User: The target is a VOC domain-containing protein from Enterococcaceae.

Target sequence: MIEPKIALFLTLDGKAQEAIQFYQETLDATLLFAITNQEYRERLDPTLEILAGQEQYLSHSILQIGDFQLQLADNPLVEGETIQRGNHLSLSLTLAESQIAQKLYQRLKQKGSQTIQAPSENAFAFFYASVRDPFGVIIQLTVEKEVDPSKKGE

Starting minibinder: SGLDAEFISLALQLKDADLDEAVALSKKLEVVIAKLAAEGLSPESVKRNAAKAGELTEEVRMAISIAEAIVDFFKQRRQ

This is the structural model for those sequences.
């Protein structure tokens, strides 16, 4: 039986500390751990090459958002590749109430996110919205509609 | 149990530790976690037992979460 722990790892180009602050302010993230390149070299790997000016870049960090971990670092996972911001992955947040979702949406907007889809109701959600945050991450906010109770147990 | 108390005590120390202290404390916590695992227990079982005893304060809950994250980080890098 495989029981993995799964997290999203966000690779940034020197913006990881700013991103941590953003998620603390918008998504109520809690910082569990952070270590800079300089600290990593001093304590874990004396052979780590650090480019000038990148001593305070984050080698690793861990945020808790609800039951989920978002991990952030400023060093590329793939050697030789530059960081590219895409559109094929997103964070999907399911929230209990539309008032909560609206407040999160407004905080994300106030802190620099751009709306992809404005808050609306659809067939599956009392509230749906999506934004792209200042770090390129797409965030979806959803308040799901209840399953019809009369159809359960049929 | 004595392992539960030892784990919580070390986790609380780690919460405010500098990097040198965190490295040393993480090694001690790895040993305690291994001892818990040998008995079929875990940091989650420690949290659950503290909650039953009315001893799972927000400070203790946070310390356990931080301890798990830091221990996992250093353990992976020492391998």
């Amino acid at each position: 039986m495989i029981e993995p722990k799964i997290a999203l790892f966000l690779t940034l180009d020197g913006k990881a500390q700013e991103a941590i602050q953003f998620y603390q302010e918008t998504l109520d993230a809690t910082l569990l751990f952070a270590i800079t390149n300089q600290e990593y070299r001093e304590r874990l790997d004396p052979t780590l090459e650090i480019l000038a000016g990148q001593e305070q870049y984050l080698s690793h960090s861990i945020l808790q958002i609800g039951d989920f971990q978002l991990q952030l670092a400023d060093n590329p996972l793939v050697e030789g590749e530059t960081i590219q911001r895409g559109n094929h992955l997103s964070l999907s947040l399911t929230l209990a109430e539309s008032q909560i979702a609206q407040k999160l949406y407004q905080r994300l907007k106030q802190k620099g996110s751009q709306t992809i889809q404005a808050p609306s109701e659809n067939a599956f959600a009392f509230f749906y919205a999506s934004v792209r945050d200042p770090f390129g991450v797409i965030i979806q906010l959803t308040v799901e509609k209840e399953v019809d109770p009369s159809k359960k147990g049929e | 149990s004595g392992l539960d108390a030892e784990f919580i005590s070390l986790a609380l120390q780690l919460k405010d530790a500098d990097l040198d202290e965190a490295v040393a404390l993480s090694k001690k916590l790895e040993v305690v976690i291994a001892k818990l695992a040998a008995e079929g227990l875990s940091p989650e079982s420690v949290k659950r037992n503290a909650a039953k005893a009315g001893e799972l304060t927000e400070e203790v809950r946070m310390a356990i979460s931080i301890a798990e994250a830091i221990v996992d980080f250093f353990k992976q890098r020492r391998q």

Model: All structures and changes in binding here are predictions, not measurements.

User: What does I66Y do in the binder's fourth helix?

Model: The predicted effect is negative, so the starting design remains the parent, the best design so far and the base for the next mutant. Neither version can be placed reliably on the target, so contacts cannot explain the difference.

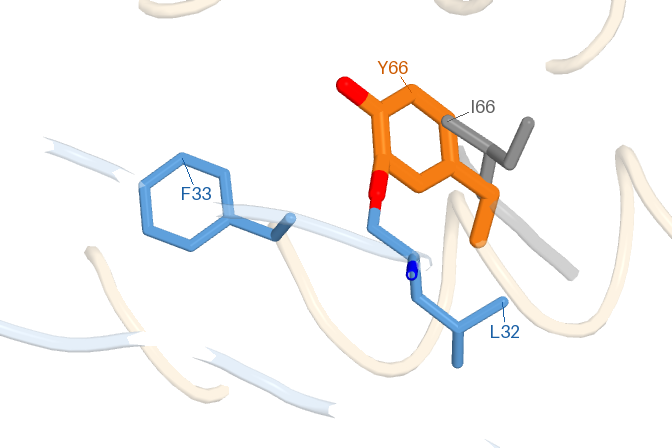
I66Y near target L32 and F33, with the old side chain in gray, the new one in orange and target residues in blue. Each close-up shows one of several predicted models, with close polar atoms joined by dashes; the text goes by what most predictions agree on, which may be fewer bonds.

User: And I66R at the same position?

Model: This mutant is far superior by the score and becomes the parent. Where the isoleucine version has no dependable placement, R66 lies against target L32 and hydrogen bonds to the backbone of target L31 and L32. Arginine probably anchors the helix by combining a long nonpolar stem with a tip that donates hydrogen bonds.

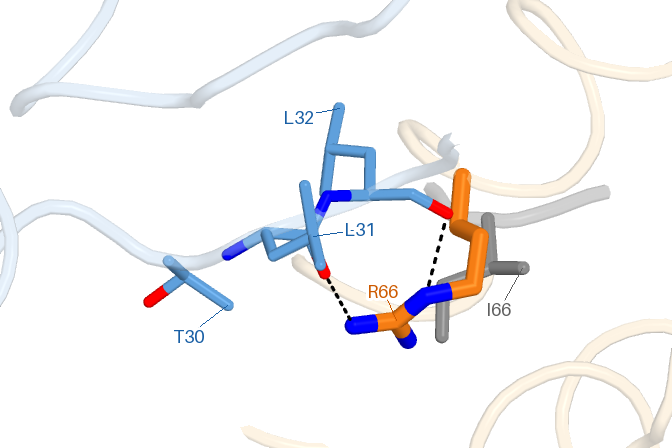
I66R beside target T30, L31 and L32.

User: How about L19Q in helix 2 with D72N in helix 4?

Model: The pair is inferior by the score and is dropped. L19 rests against target I35, E39 and R43, whereas Q19 keeps only E39 of these, hydrogen bonding to it and to the backbone of target A34. Neutral N72 loses the salt bridge that D72 makes with target K5. The new hydrogen bonds apparently fail to repay the losses, though either replacement could be responsible.

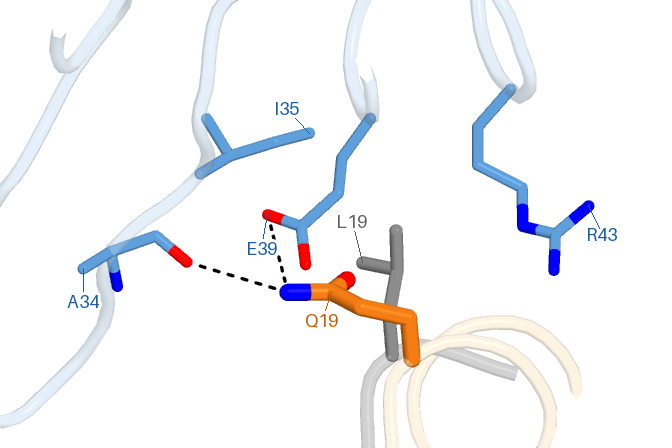
L19Q with target A34, I35, E39 and R43.

User: What happens with A69L in helix 4?

Model: Its predicted effect is strongly negative, and the parent stays. The alanine only grazes target L32, I62 and Q69. Leucine presses against the latter two, while binder D72 loses its salt bridge to target K5. There seems to be little room here, so a larger side chain may push the helix out of position.

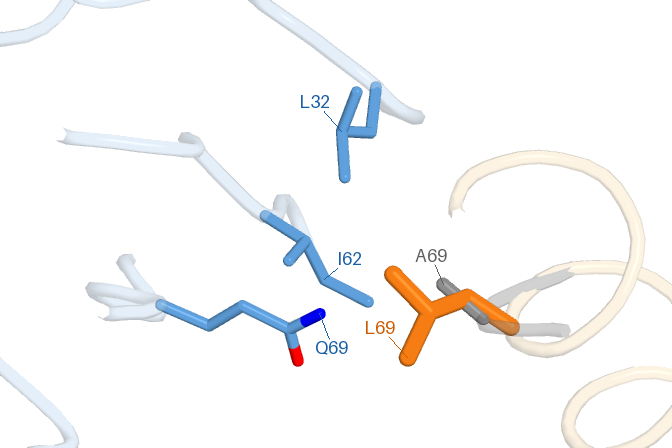
A69L facing target L32, I62 and Q69.

User: What about S65Y, one turn back along that helix?

Model: S65Y is superior by the score and is carried forward. Serine hardly reaches target L32, Q64 and Q69, but tyrosine lies against L32 and Q64 and hydrogen bonds to target D67. Binder R61 also gains a hydrogen bond to the backbone of target G66, although binder M62 loses contact with target L32. A ring with a polar tip plausibly suits this partly nonpolar, partly polar patch.

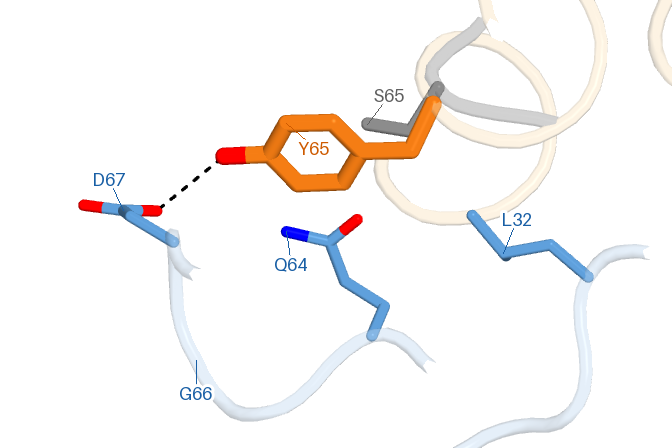
S65Y among target L32, Q64, G66 and D67.

User: How does L19G fare together with E68R in helix 4?

Model: By the score it is far inferior, so neither replacement is kept. Glycine gives up the leucine's packing against target I35, E39 and R43, leaving only a faint touch on R43, and may also destabilize helix 2. R68 finds no lasting partner, whereas E68 forms a salt bridge with target K5. This mutant alone cannot separate the two costs.

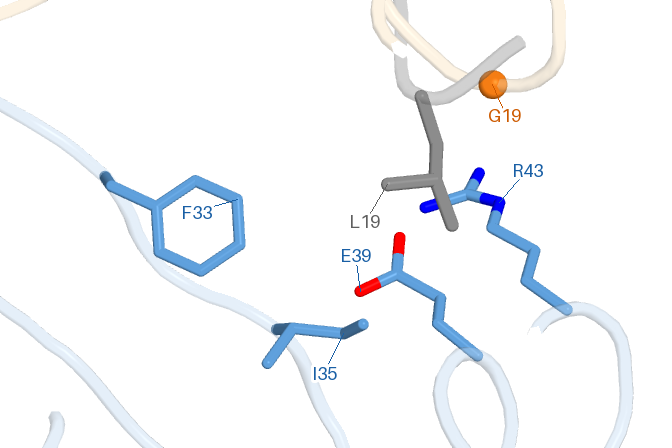
L19G near target F33, I35, E39 and R43.

User: And V23M in helix 2 with R77H in helix 4?

Model: The predicted effect is positive, making this the new parent. V23 has no stable contact, but the longer methionine reaches target R43. H77 both touches and hydrogen bonds to target Y40, as the arginine does, while binder R61 loses its bond to target G66. The added methionine contact may explain the gain, but neither replacement is tested alone.

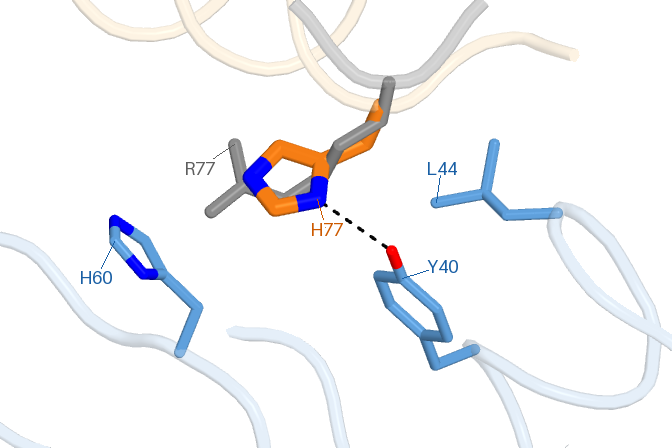
R77H with target Y40, L44 and H60.

User: What comes of A22Q in helix 2 plus M62I in helix 4?

Model: Together they are superior by the score, and both join the parent. Q22 reaches the ring of target F33, where alanine has no steady partner. Binder I62 sits against target T30 and Q64 just as methionine does, and the bond from binder R61 to the target G66 backbone returns. Either the extra cover on F33 or a better seated helix 4 could account for the gain.

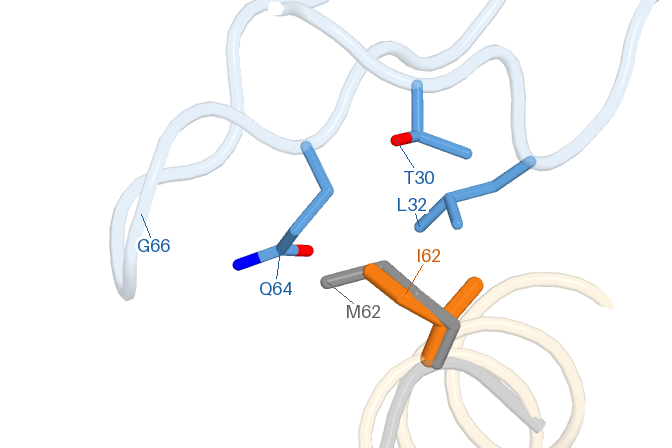
M62I beside target T30, L32, Q64 and G66.

User: What if S45D in helix 3 is combined with E68R?

Model: The predicted effect is about neutral, and the parent is retained. Binder position 45 makes no lasting target contact with either residue. R68 replaces a salt bridge with a positive charge close to the likewise positive target K5, yet the design tolerates it. That suggests the E68 bridge is dispensable, and that L19G is the more likely cause of the earlier large drop.

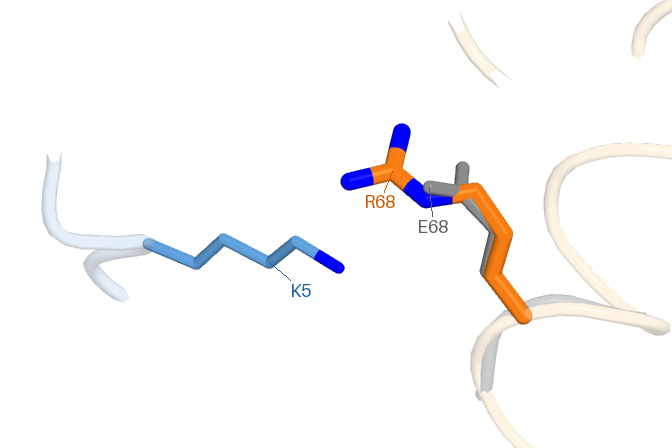
E68R next to target K5.

User: How do I62M and H77L do together?

Model: This mutant is inferior by the score, so the binder keeps I62 and H77. Methionine still contacts target T30 and Q64. L77 touches target Y40 and L44 but cannot make the histidine's hydrogen bond to Y40, and binder M23 loses contact with target R43. The missing hydrogen bond is a plausible cost, though the return to methionine may contribute.

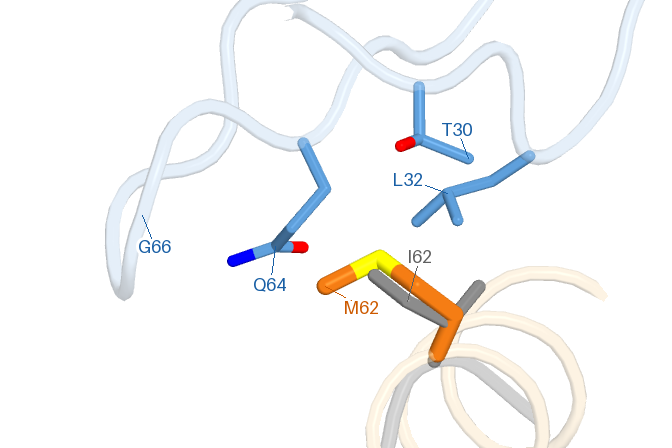
I62M with target T30, L32, Q64 and G66.

User: What about L19E with F73Q in helix 4?

Model: The predicted effect is large and negative, and the pair is discarded. In the parent, F73 nestles among target F33, I35, Y40, L44 and H60, while L19 covers target I35, E39 and R43. With both made polar, the binder no longer has a reliable placement. This points to the hydrophobic patch as central to the interface, and E19 may additionally be repelled by target E39, but the share of each replacement is unknown.

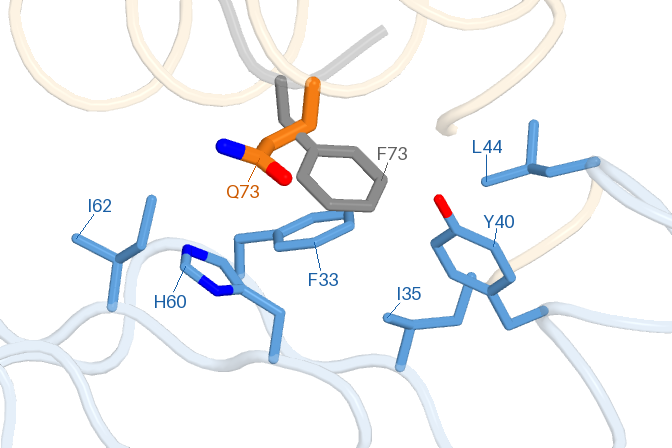
F73Q amid target F33, I35, Y40, L44, H60 and I62.

User: What does R66L do?

Model: It is far inferior by the score, so arginine stays. Leucine still lies against target L32, but its side chain cannot hydrogen bond to the backbone of L31 and L32. Binder Q22 also loses target F33, and binder I62 loses target Q64. Since isoleucine and tyrosine fare poorly here too, the arginine's backbone bonds appear to supply something that bulk cannot.

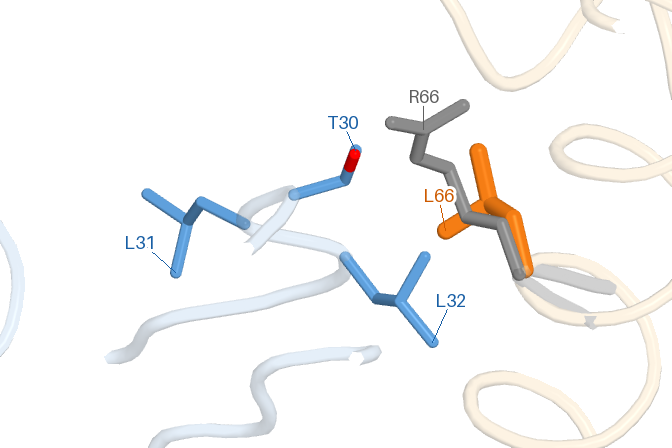
R66L alongside target T30, L31 and L32.

User: And Q22K?

Model: The mutant is about level with the parent by the score, and Q22 is retained. Lysine leans on target F33 as glutamine does. Both have a stretch of methylene groups that can lie against a ring, which probably matters more than the group at the tip.

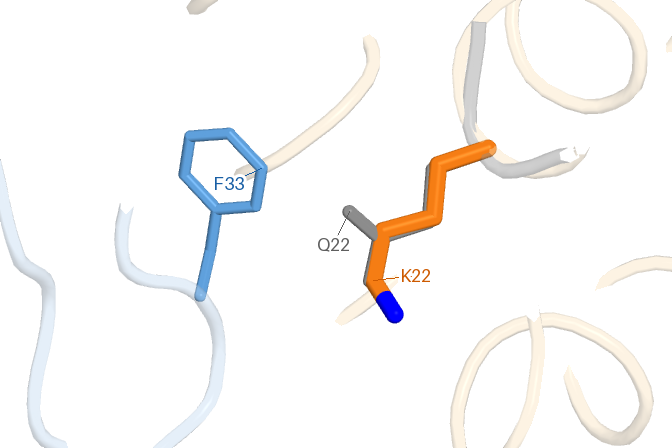
Q22K beside target F33.

User: What is the result of G2S in helix 1 with L25I in helix 2?

Model: Essentially no change is predicted, so the parent stands. Neither position has a persistent target contact before or after, which fits the lack of effect from these modest replacements.

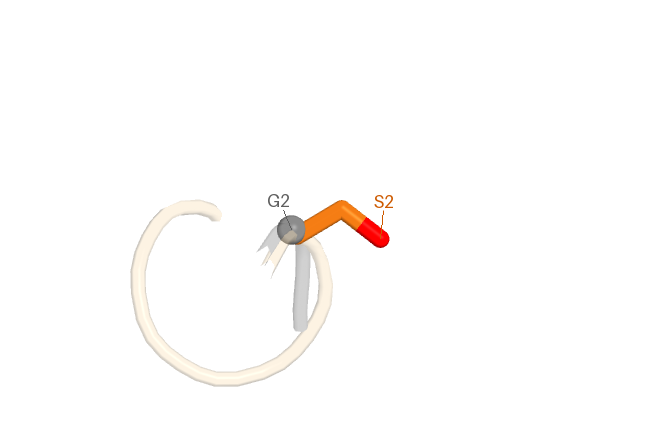
G2S, with no target residue near enough to be drawn.

User: How does D20V in helix 2 compare?

Model: Its predicted effect is roughly neutral, and it is not adopted. D20 forms a salt bridge with target R43, which valine merely brushes, and binder I62 loses its contact with target Q64. The bridge seems to add little, perhaps because water competes for both charges.

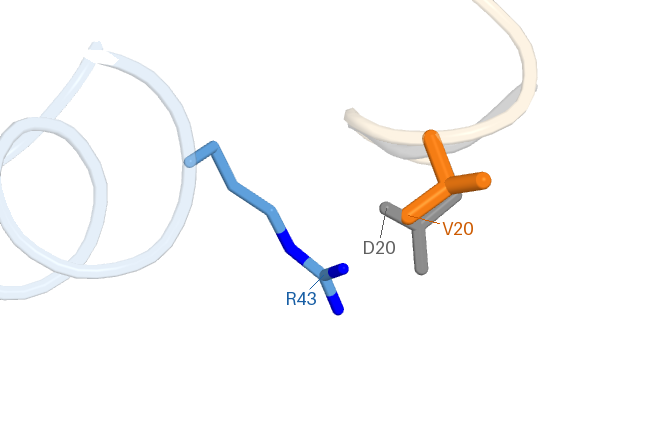
D20V near target R43.

User: And D20K together with I70F in helix 4?

Model: That combination is far inferior by the score, leaving the parent in place. K20 loses the salt bridge and scarcely meets target R43. F70 contacts target F33 as isoleucine does, but binder Q22 comes away from F33 and binder A69 from target I62. Since D20V loses the bridge harmlessly, crowding by the larger ring is a reasonable suspect, although repulsion between K20 and R43 cannot be excluded.

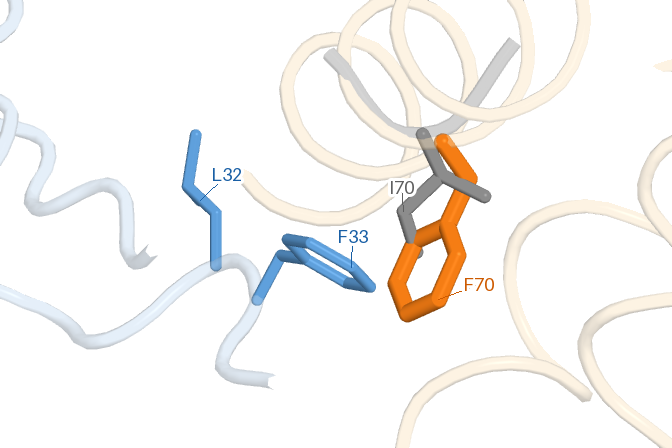
I70F facing target L32 and F33.

User: What does F73Y change?

Model: By the score it is about equal, so the parent keeps F73. Tyrosine contacts the same target residues, F33, I35, Y40, L44 and H60. The shared aromatic ring appears to do the work, with the hydroxyl tolerated but bringing no clear benefit.

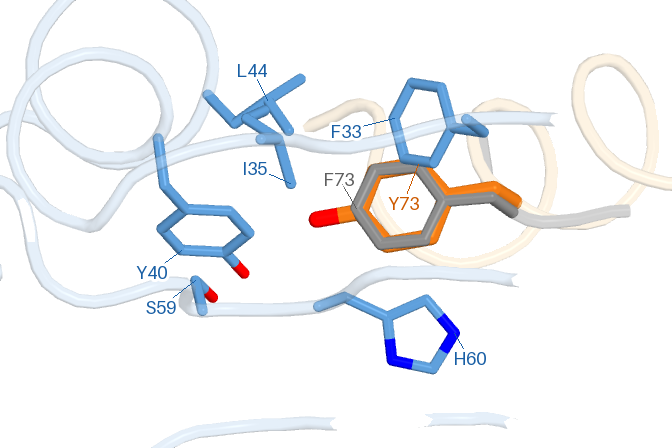
F73Y among target F33, I35, Y40, L44, S59 and H60.

User: Which design is best overall?

Model: It is the one carrying A22Q, V23M, M62I, S65Y, I66R and R77H. It is far superior to the start by the score, and its interface is predicted with confidence.

Final sequence: SGLDAEFISLALQLKDADLDEQMALSKKLEVVIAKLAAEGLSPESVKRNAAKAGELTEEVRIAIYRAEAIVDFFKQHRQ

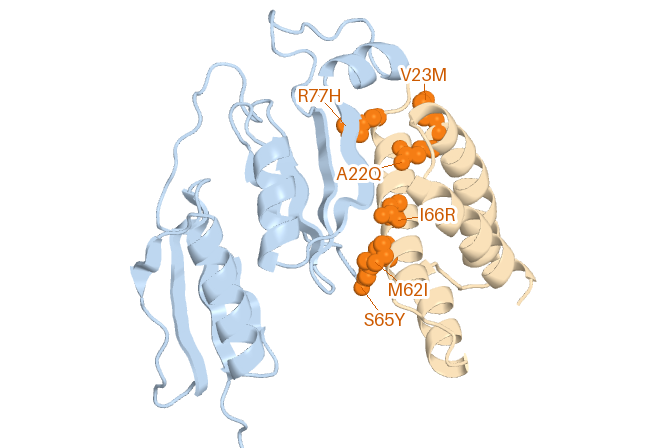
The whole final complex, with the target in pale blue, the binder in pale orange and side chains that differ from the start as orange spheres.

User: What does this target want from a binder?

Model: The predictions favor an interface carried by helix 4 and supported by helix 2. The clearest preference is for arginine at binder position 66, bonding to the backbone of target L31 and L32. They also favor an aromatic ring at 73 and leucine at 19 over the patch around target I35, tyrosine at 65 reaching target D67, and a small residue at 69.

With less certainty, because these replacements come in pairs, they favor longer side chains at binder 22 and 23 against target F33 and R43, isoleucine at binder 62, and a residue at 77 that can hydrogen bond to target Y40. The salt bridges from binder D20 and E68 look more negotiable.

The predictions argue against added bulk at binder 69 and possibly 70, glycine or polar residues at 19, making 19 and 73 polar together, and trading the hydrogen bonds of R66 for packing alone.